A protein surface that mixes charged and nonpolar side chains poses a double problem. A binder must cover the hydrophobic groups while replacing the water that its polar neighbors give up. The site studied here, on a bacterial HicA family toxin of a type II toxin-antitoxin system, was of this kind, with arginines and lysines lying among tryptophan, valine and leucine.

Target sequence: MKAREFDSVVAKFRMETRHGRDLHAWLTYEGKVLVRTKRSGGRDDHPKDLVRSQLKLDEQQLHAAIRCTFGREDYLAHLRKKGII

Starting antibody Fv: VH: EVQLVESGPALVKPTQTLTLTCSFSGFSIITDIVQLSWIRQPPGKALEWLALIELNEDPDYITYSSSLKTRLTISKDTSKSQVVLTMTNMDPVDTATYYCARILFLAKVYSNYFDLWGRGTLVTVSS VL: QPVLTQPPSASGTPGQRVTISCSGSSSNIGRDAVSWYQQVPGTAPKLLIYGNNKRPSGVPDRFSGSKSATSASLAISGLQSEDEADYYCAAEDESDSDPFVFGGGTKLTVL

Computed backbone of the complex, before any changes:
């Protein structure tokens, strides 16, 4: 996945970020960190399957988060269904 | 009670492959992000970080020490509550106590830290 | 060659306050939180301080941590004989290929 796609999903889910050598992102909900992911600083493709797994998403959900209307509330509902919340 | 227990051979000959197992218990990997790390300490020397693995679902999130990357493999079997480290081509300089440790994350100040350590297992590499 | 520099030894008498320094760089302590570990001889390390200055449950409040710029400090007030141990600082490093770096350790002797 491209760095821009990663950044779009992070913004759409309103994840917290920290820049360093990598861009780290995590989601806090009600005082608890639910998920963490990261990307390298380069523009090259990042490991999409690793990012998807860290976000607890299937391929269709990640595609919808990148390209469609799958947003933060859909993501929180998904995490509730998985028992993470 | 939360526990980490290292197991493996006490003695390894040079060039052999070391296999260490960390058995974990007493905490959930379903609701929390949990990572396990291997750290070693040569006798009378400082701690050296080796590798980490995330215990949550697949695929594995893994990072290795840059200087030892070609010799290390870490894997998990969450159904057995185990993490396994292999280290190839052992040398007498690899004689150390090997620790398994849990990593927790405090988001507010962006802190990853080793909150729980196993007792360690001494591995001696000798002819 | 440890990325984080600690004095190799420190000493004090019971009741005194001692400090142990940990000197790093802008790529580690300057960006990321410091943790401290106590290792009593012959035992495994134990978490003493995390998040620069936080104590886990069971660690007495006479242990405190602080951080300024690229350096951190562990302070032990009311020194006790049981505090005789090795102390290690640790942090993440953003410029090194390794995500975690340790200090070389400080051997604290209680006289």
């Amino acid at each position: 996945m491209k760095a821009r796609e990663f950044d779009s999903v992070v913004a759409k889910f309103r994840m917290e970020t920290r820049h360093g050598r990598d861009l780290h992102a995590w989601l806090t909900y009600e005082g608890k960190v639910l998920v963490r992911t990261k990307r390298s600083g380069g523009r090259d493709d990042h490991p999409k399957d690793l990012v998807r797994s860290q976000l607890k998403l299937d391929e269709q959900q990640l595609h919808a988060a990148i390209r469609c209307t799958f947003g933060r509330e859909d993501y929180l509902a998904h995490l509730r269904k998985k028992g993470i919340i | 009670e939360v526990q980490l227990v290292e197991s493996g051979p006490a003695l390894v000959k040079p060039t052999q492959t070391l296999t260490l197992t960390c058995s974990f218990s007493g905490f959930s990997i379903i609701t929390d992000i949990v990572q396990l790390s291997w750290i070693r300490q040569p006798p009378g020397k400082a701690l050296e970080w080796l590798a980490l693995i995330e215990l949550n679902e697949d695929p594995d999130y893994i990072t290795y020490s840059s200087s030892l990357k070609t010799r290390l493999t870490i894997s998990k079997d969450t159904s057995k509550s185990q993490v396994v480290l292999t280290m190839t081509n052992m040398d007498p300089v690899d004689t150390a106590t090997y620790y398994c440790a849990r990593i927790l994350f405090l988001a507010k100040v962006y802190s990853n830290y080793f909150d729980l350590w196993g007792r360690g297992t001494l591995v001696t590499v000798s002819s | 060659q440890p990325v984080l520099t600690q004095p190799p030894s420190a000493s004090g008498t019971p009741g005194q306050r001692v400090t142990i320094s940990c000197s790093g760089s802008s790529s580690n302590i300057g960006r990321d939180a410091v943790s401290w570990y106590q290792q009593v001889p012959g035992t495994a390390p134990k978490l003493l301080i995390y998040g620069n200055n936080k104590r886990p449950s069971g660690v007495p409040d006479r242990f405190s941590g602080s951080k300024s710029a690229t350096s951190a400090s562990l302070a032990i007030s009311g020194l006790q004989s049981e505090d005789e141990a090795d102390y290690y600082c640790a942090a993440e490093d953003e410029s090194d290929s390794d995500p975690f770096v340790f200090g070389g350790g400080t051997k604290l002797t209680v006289l």

Every structure and binding effect described below was computed rather than measured. Numbering runs sequentially along each chain. Antibody residues carry the label VH or VL, and unlabeled residues belong to the toxin.

At the outset, VH CDR-H1 and CDR-H3 lay against the toxin's strands, CDR-H2 met the helix bearing L50 and S53, and VL reached the stretch from R18 to R21. Each round altered the best design so far, called the current lead, and was compared with it.

## Round 1: VH 104 and VL 32

Upon making VH L104E and VL D32N, the complex was predicted to form more readily. In CDR-L1, VL N32 exchanged a salt bridge with R18 for a neutral hydrogen bond. VH 104, in CDR-H3, had no persistent contact in either form, while VH P59 gained contact with D49. These changes did not clearly explain the gain, though a charged partner for R18 appeared dispensable. Both replacements entered the current lead.

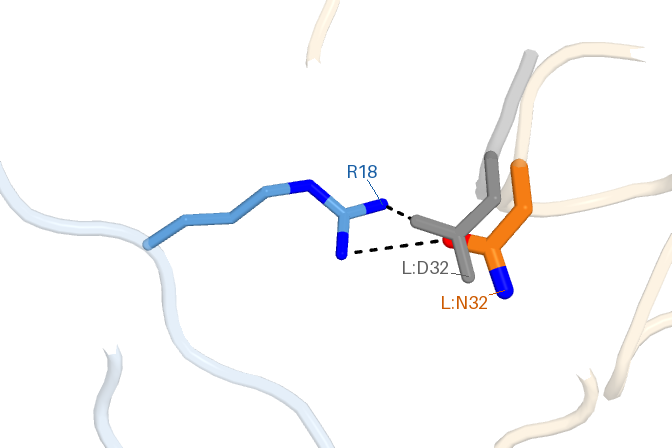
VL D32N beside R18, with the old side chain in gray, the new one in orange and the toxin's residue in blue. The close-ups each come from a single predicted structure, whose polar contacts are dashed; the description keeps to bonds found in a majority of the models.

## Round 2: VH 28 and 59

According to the structural model, VH S28N with VH P59S greatly increased binding. VH 28 stayed clear of the toxin. In CDR-H2, VH P59 had rested against D49 and L50, whereas the serine made a backbone hydrogen bond to S53. Removing proline frees a backbone amide and relaxes the loop, which may have outweighed the loss of VH T31's bond to K32. The pair was kept, their separate contributions unknown.

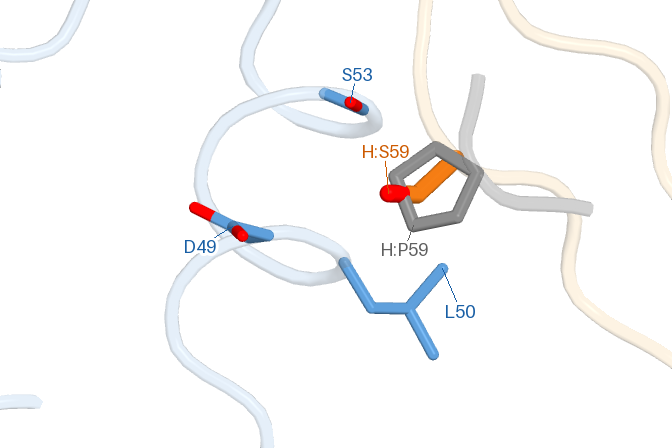
VH P59S beside the toxin's D49, L50 and S53.

## Round 3: VH 54 and VL 96

The predicted consequence of VH E54T and VL D96Y was much weaker binding. VH E54 had hydrogen-bonded to Q54, a partner the shorter threonine apparently could not reach. VL 96, in CDR-L3, only grazed R21 before and after. The lost bond was the visible cost, but the tyrosine could not be excused. Neither was retained.

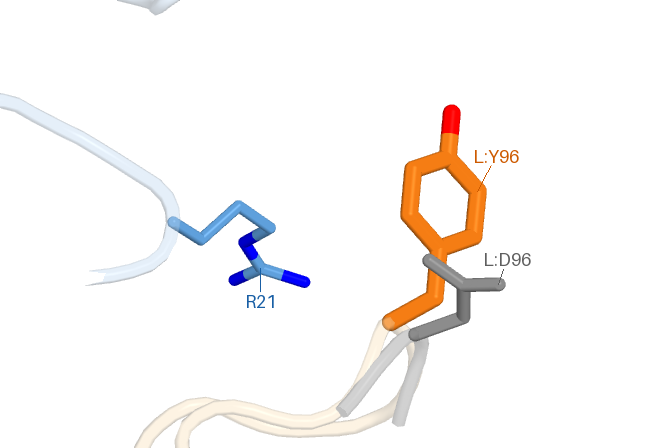
VL D96Y near the toxin's R21.

## Round 4: VH 32, 56 and 105

Upon introducing VH D32E, N56Q and F105L, the complex was predicted to form far less readily, and it could not be modeled with confidence. In the current lead, VH D32 skirted K32 and K56, VH N56 touched S53, and the ring of VH F105 lay against W26, V33 and R36. Leucine lacks that broad, flat face, a plausible but unisolated cause. The variant was dropped.

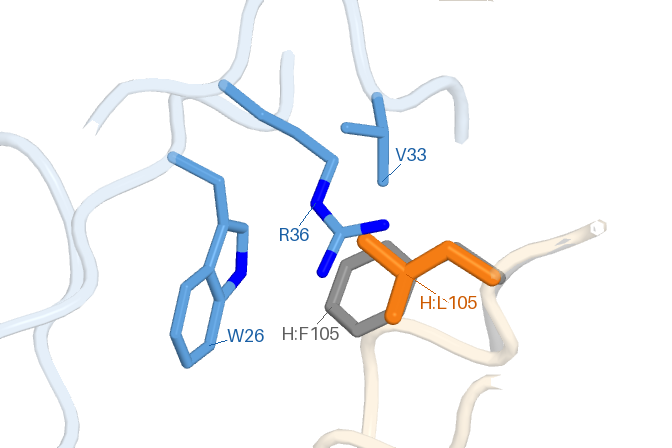
VH F105L with W26, V33 and R36, the variant laid onto the earlier design's pose.

## Round 5: VH 32, 35 and 60

According to the model, VH D32E, Q35S and D60L decreased binding. VH 32 lost its marginal contact with K32 and K56, as did VH 35 with R36. VH D60 had only brushed L50, but the leucine rested against S53 and bonded to it through the backbone, and VH D58 gained a salt bridge with K82. The contacts thus explained the decline poorly. The current lead stood.

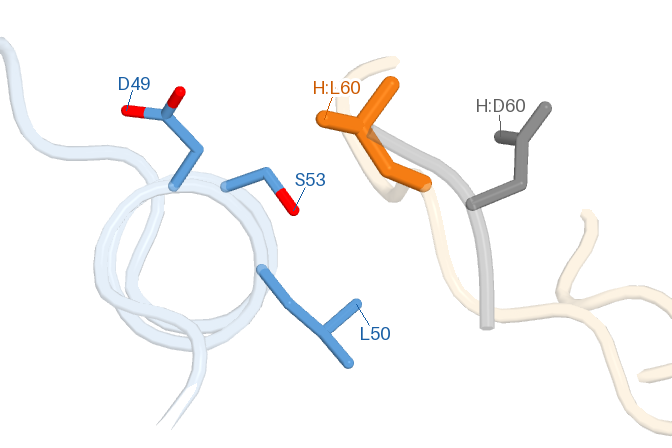
VH D60L near the toxin's D49, L50 and S53.

## Round 6: VH 110 and VL 96

For VH Y110E with VL D96P, the computed consequence was greatly weakened binding, with no reliable placement on the toxin. VH Y110 had lain against R18, H24 and W26 and hydrogen-bonded to H24. Glutamate might seem suited to nearby arginines, but it offers no ring to cover histidine and tryptophan. Proline could also have distorted CDR-L3, where VL D96 had grazed R21. Both were discarded.

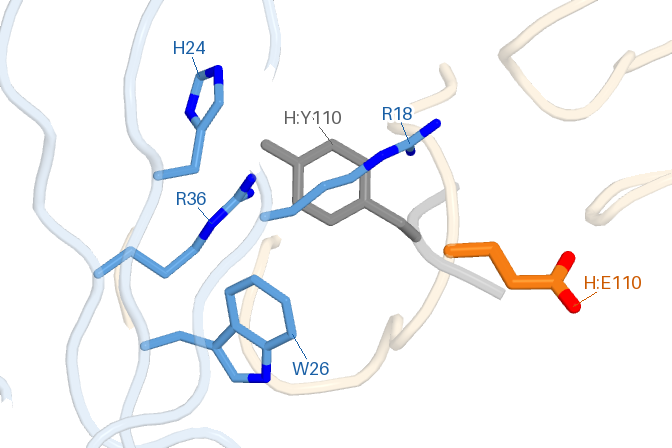
VH Y110E with R18, H24, W26 and R36, the variant superimposed on the earlier design's pose.

## Round 7: VH 59, VH 106 and VL 99

With VH S59V, VH L106D and VL P99L, the complex was predicted to form more readily. VH V59 kept the backbone bond to S53 and added contact with D49, L50 and S53, apparently combining the advantages of serine and proline. Neither other position engaged the toxin, yet VL S97 gained a hydrogen bond to D22 and VL D98 a salt bridge with K38, perhaps because CDR-L3 had relaxed. All three joined the current lead.

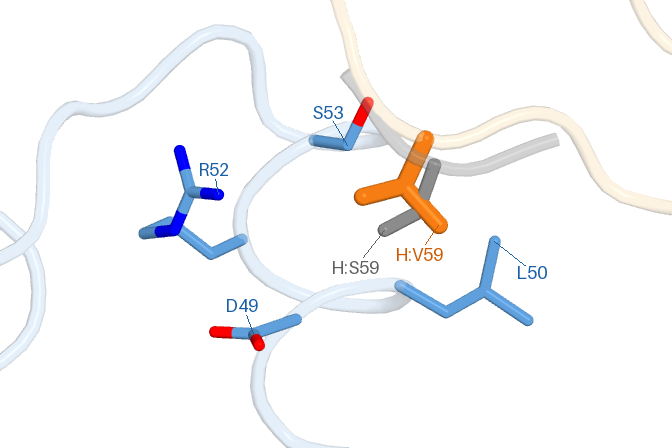
VH S59V beside the toxin's D49, L50, R52 and S53.

## Round 8: VH 105 and 112

In the structural model, VH F105Y and N112A decreased binding. The tyrosine still met V33 and R36 but no longer W26, and alanine could not make VH N112's hydrogen bond to R36. VH A107 also left W26, and VH Y110 lost its bond to H24. New polar contacts, including a salt bridge from VH E54 to R36, seemingly did not compensate for the disturbed CDR-H3. Neither replacement was kept.

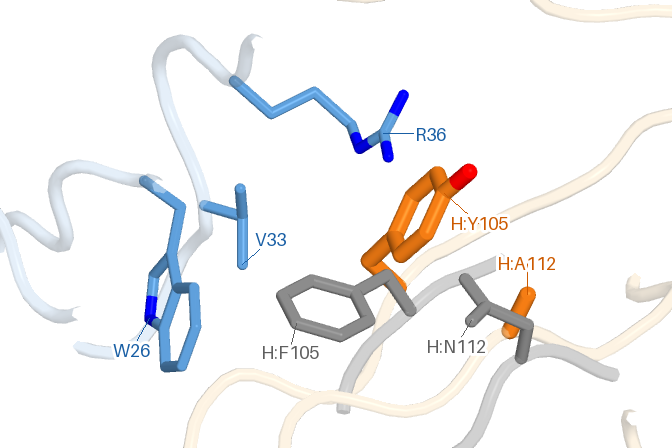
VH F105Y and N112A with the toxin's W26, V33 and R36.

## Round 9: VH 105 and VL 96

The expected consequence of VH F105S and VL D96Y was sharply weakened binding. Serine hydrogen-bonded to R36 but gave up the ring's packing, and VH A107 parted from W26. VL Y96 settled against R21, while the CDR-L3 links to D22 and K38 disappeared. A small polar group was probably poor payment for uncovered hydrophobic surface, although VL D96Y had also accompanied the predicted loss in round 3. The variant was set aside.

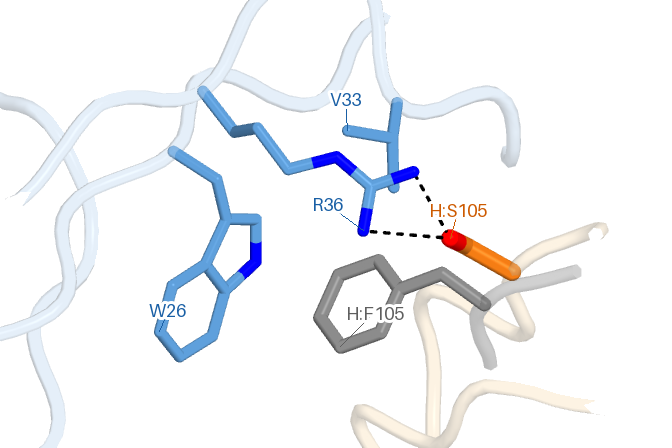
VH F105S facing the toxin's W26, V33 and R36.

## Round 10: VH 32 and 112

Upon making VH D32N and N112W, the complex formed less readily in the prediction. The salt bridge that VH D32 now made with K32 became a neutral hydrogen bond. VH W112 leaned on R36 instead of hydrogen-bonding to it, and VH Y110 lost its bond to H24. Either the missing charge or the added bulk could have been responsible. The current lead was unchanged.

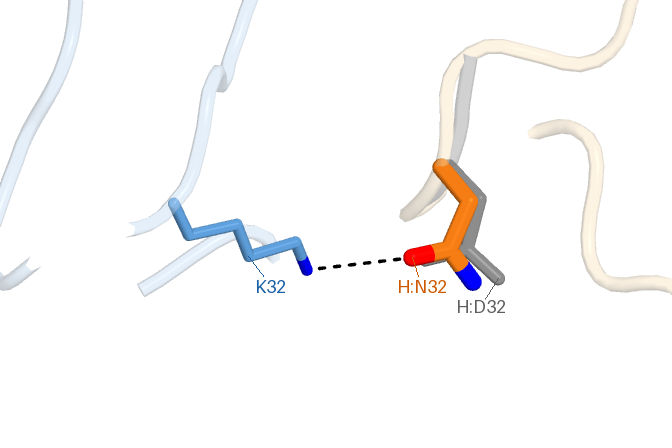
VH D32N beside the toxin's K32.

## Round 11: VH 61 and 105

According to the model, VH Y61M and F105N greatly decreased binding. VH Y61 had touched L50 and K38 and hydrogen-bonded to the latter, whereas methionine kept only L50. VH N105 left W26 and scarcely reached V33 and R36. Contacts from VH A107 and from CDR-L3 were lost too. Removing aromatic rings from separate patches probably loosened the whole interface, and neither replacement went forward.

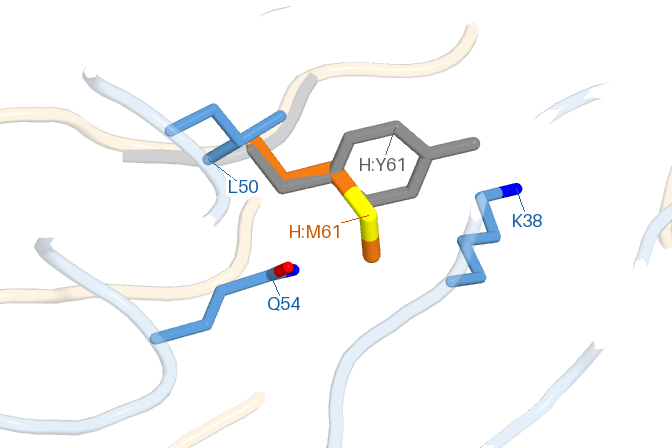
VH Y61M near the toxin's K38, L50 and Q54.

## Round 12: VH 33, 58 and 110

The predicted result of VH I33T, D58Y and Y110R was much weaker binding. VH I33 had lain along the strand from V33 to R36, but threonine made only a hydrogen bond to the L34 backbone. VH Y58 forfeited the aspartate's salt bridge with R52 and bond to S53. VH R110 still met R18 and W26 but lost H24, and brought positive charge to a basic surface. Any of these could have mattered, and all were rejected.

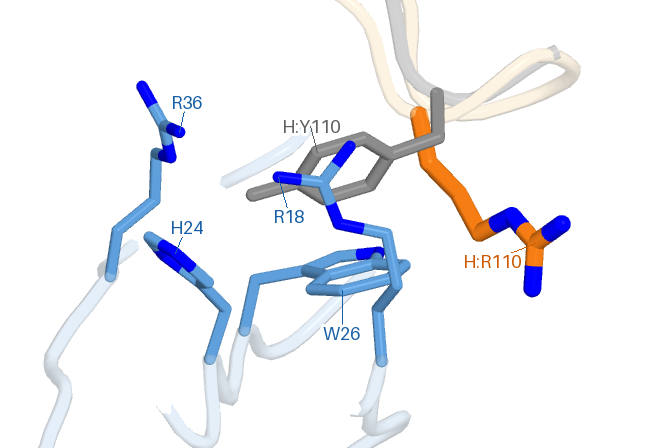
VH Y110R among the toxin's R18, H24, W26 and R36.

## Round 13: VH 30 and VL 96

Upon introducing VH I30V and VL D96R, the complex was predicted to form about as readily as before. VH 30 remained at the fringe of K56, K82 and I84, and VL 96 at that of R21. CDR-L3 lost its links to D22 and K38 but gained a backbone bond from VL E94 to R21, suggesting an adaptable edge. The current lead stayed in place.

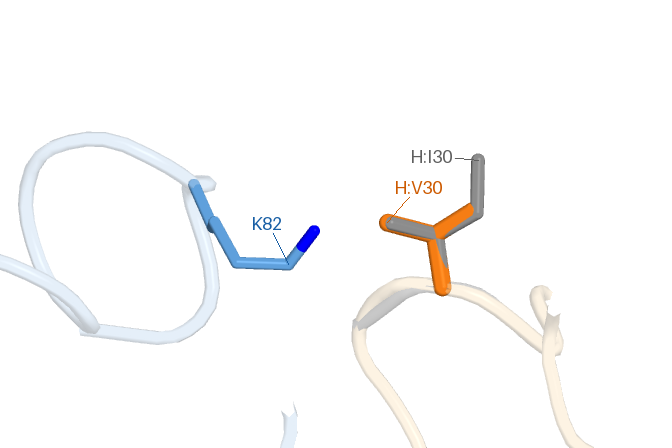
VH I30V near the toxin's K82.

## Round 14: VH 33 and 58

In the model, VH I33V and D58E left binding essentially unaffected. Valine retained V35 and R36 while releasing V33 and L34. Glutamate kept the salt bridge with R52 but not the bond to S53, and VH T31 regained its backbone bond to K32. Preserving hydrophobicity at one position and charge at the other seemed sufficient, but the pair offered no advantage and was not adopted.

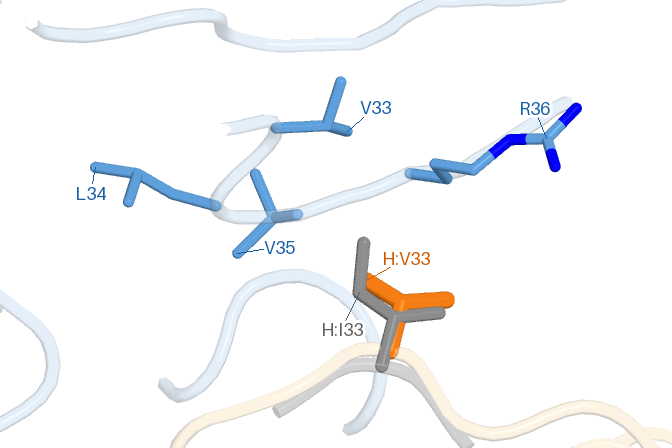
VH I33V along the toxin's V33, L34, V35 and R36.

## Round 15: VH 33 and 61

The computed consequence of VH I33G and Y61T was greatly weakened binding. Glycine, having no side chain, abandoned the strand. VH T61 found a hydrogen bond to Q54 but lost K38 and L50, and VH V59 no longer rested against S53. The new bond presumably could not replace so much buried surface. Both replacements were discarded.

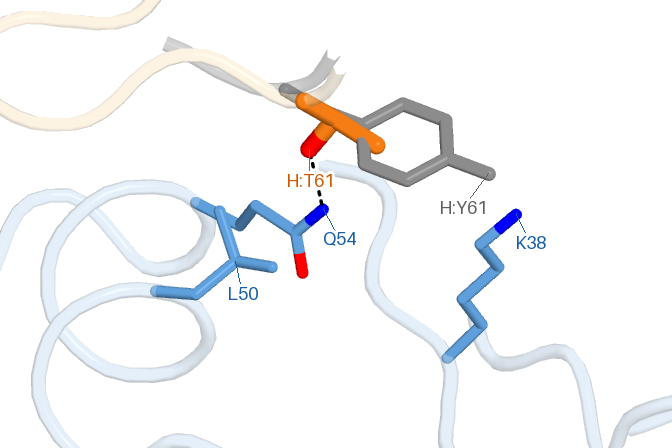
VH Y61T near the toxin's K38, L50 and Q54.

## What the predictions favored

The best design overall came from round 7, with a confidently modeled interface and predicted binding far better than at the start. It carried VH S28N, P59V, L104E and L106D, together with VL D32N and P99L.

Final sequence: VH: EVQLVESGPALVKPTQTLTLTCSFSGFNIITDIVQLSWIRQPPGKALEWLALIELNEDVDYITYSSSLKTRLTISKDTSKSQVVLTMTNMDPVDTATYYCARIEFDAKVYSNYFDLWGRGTLVTVSS VL: QPVLTQPPSASGTPGQRVTISCSGSSSNIGRNAVSWYQQVPGTAPKLLIYGNNKRPSGVPDRFSGSKSATSASLAISGLQSEDEADYYCAAEDESDSDLFVFGGGTKLTVL

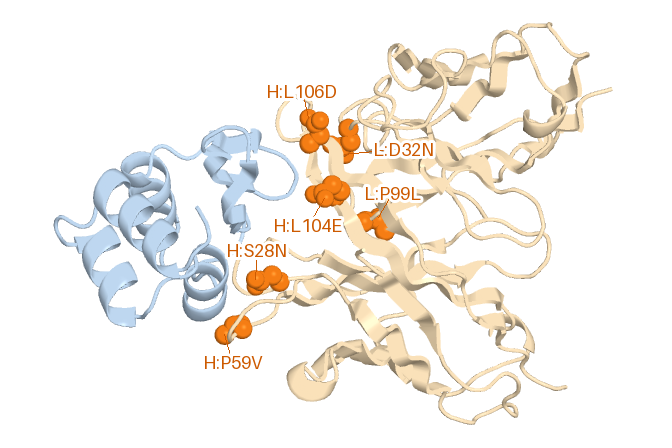
The final complex, with the toxin in pale blue, the antibody in pale orange and side chains that differ from the start as orange spheres.

Because replacements always came in groups, preferences at single positions remained inferences. The predictions favored a core of phenylalanine at VH 105 against W26, V33 and R36, tyrosine at VH 110 against R18, H24 and W26, and tyrosine at VH 61 against K38 and L50. They also favored isoleucine or valine at VH 33 along the strand, and valine at VH 59, which could both cover the helix and bond to S53 through its backbone.

Around that core, they favored acids at VH 32 for K32, VH 54 for Q54 and VH 58 for R52, with asparagine at VH 112 for R36 and at VL 32 for R18. VH 30 and VL 96 tolerated valine and arginine, respectively. The changes to avoid were removing the aromatic rings, even for charge or a new hydrogen bond, reducing VH 33 to glycine or threonine, and stripping the polar partners from the toxin's basic residues.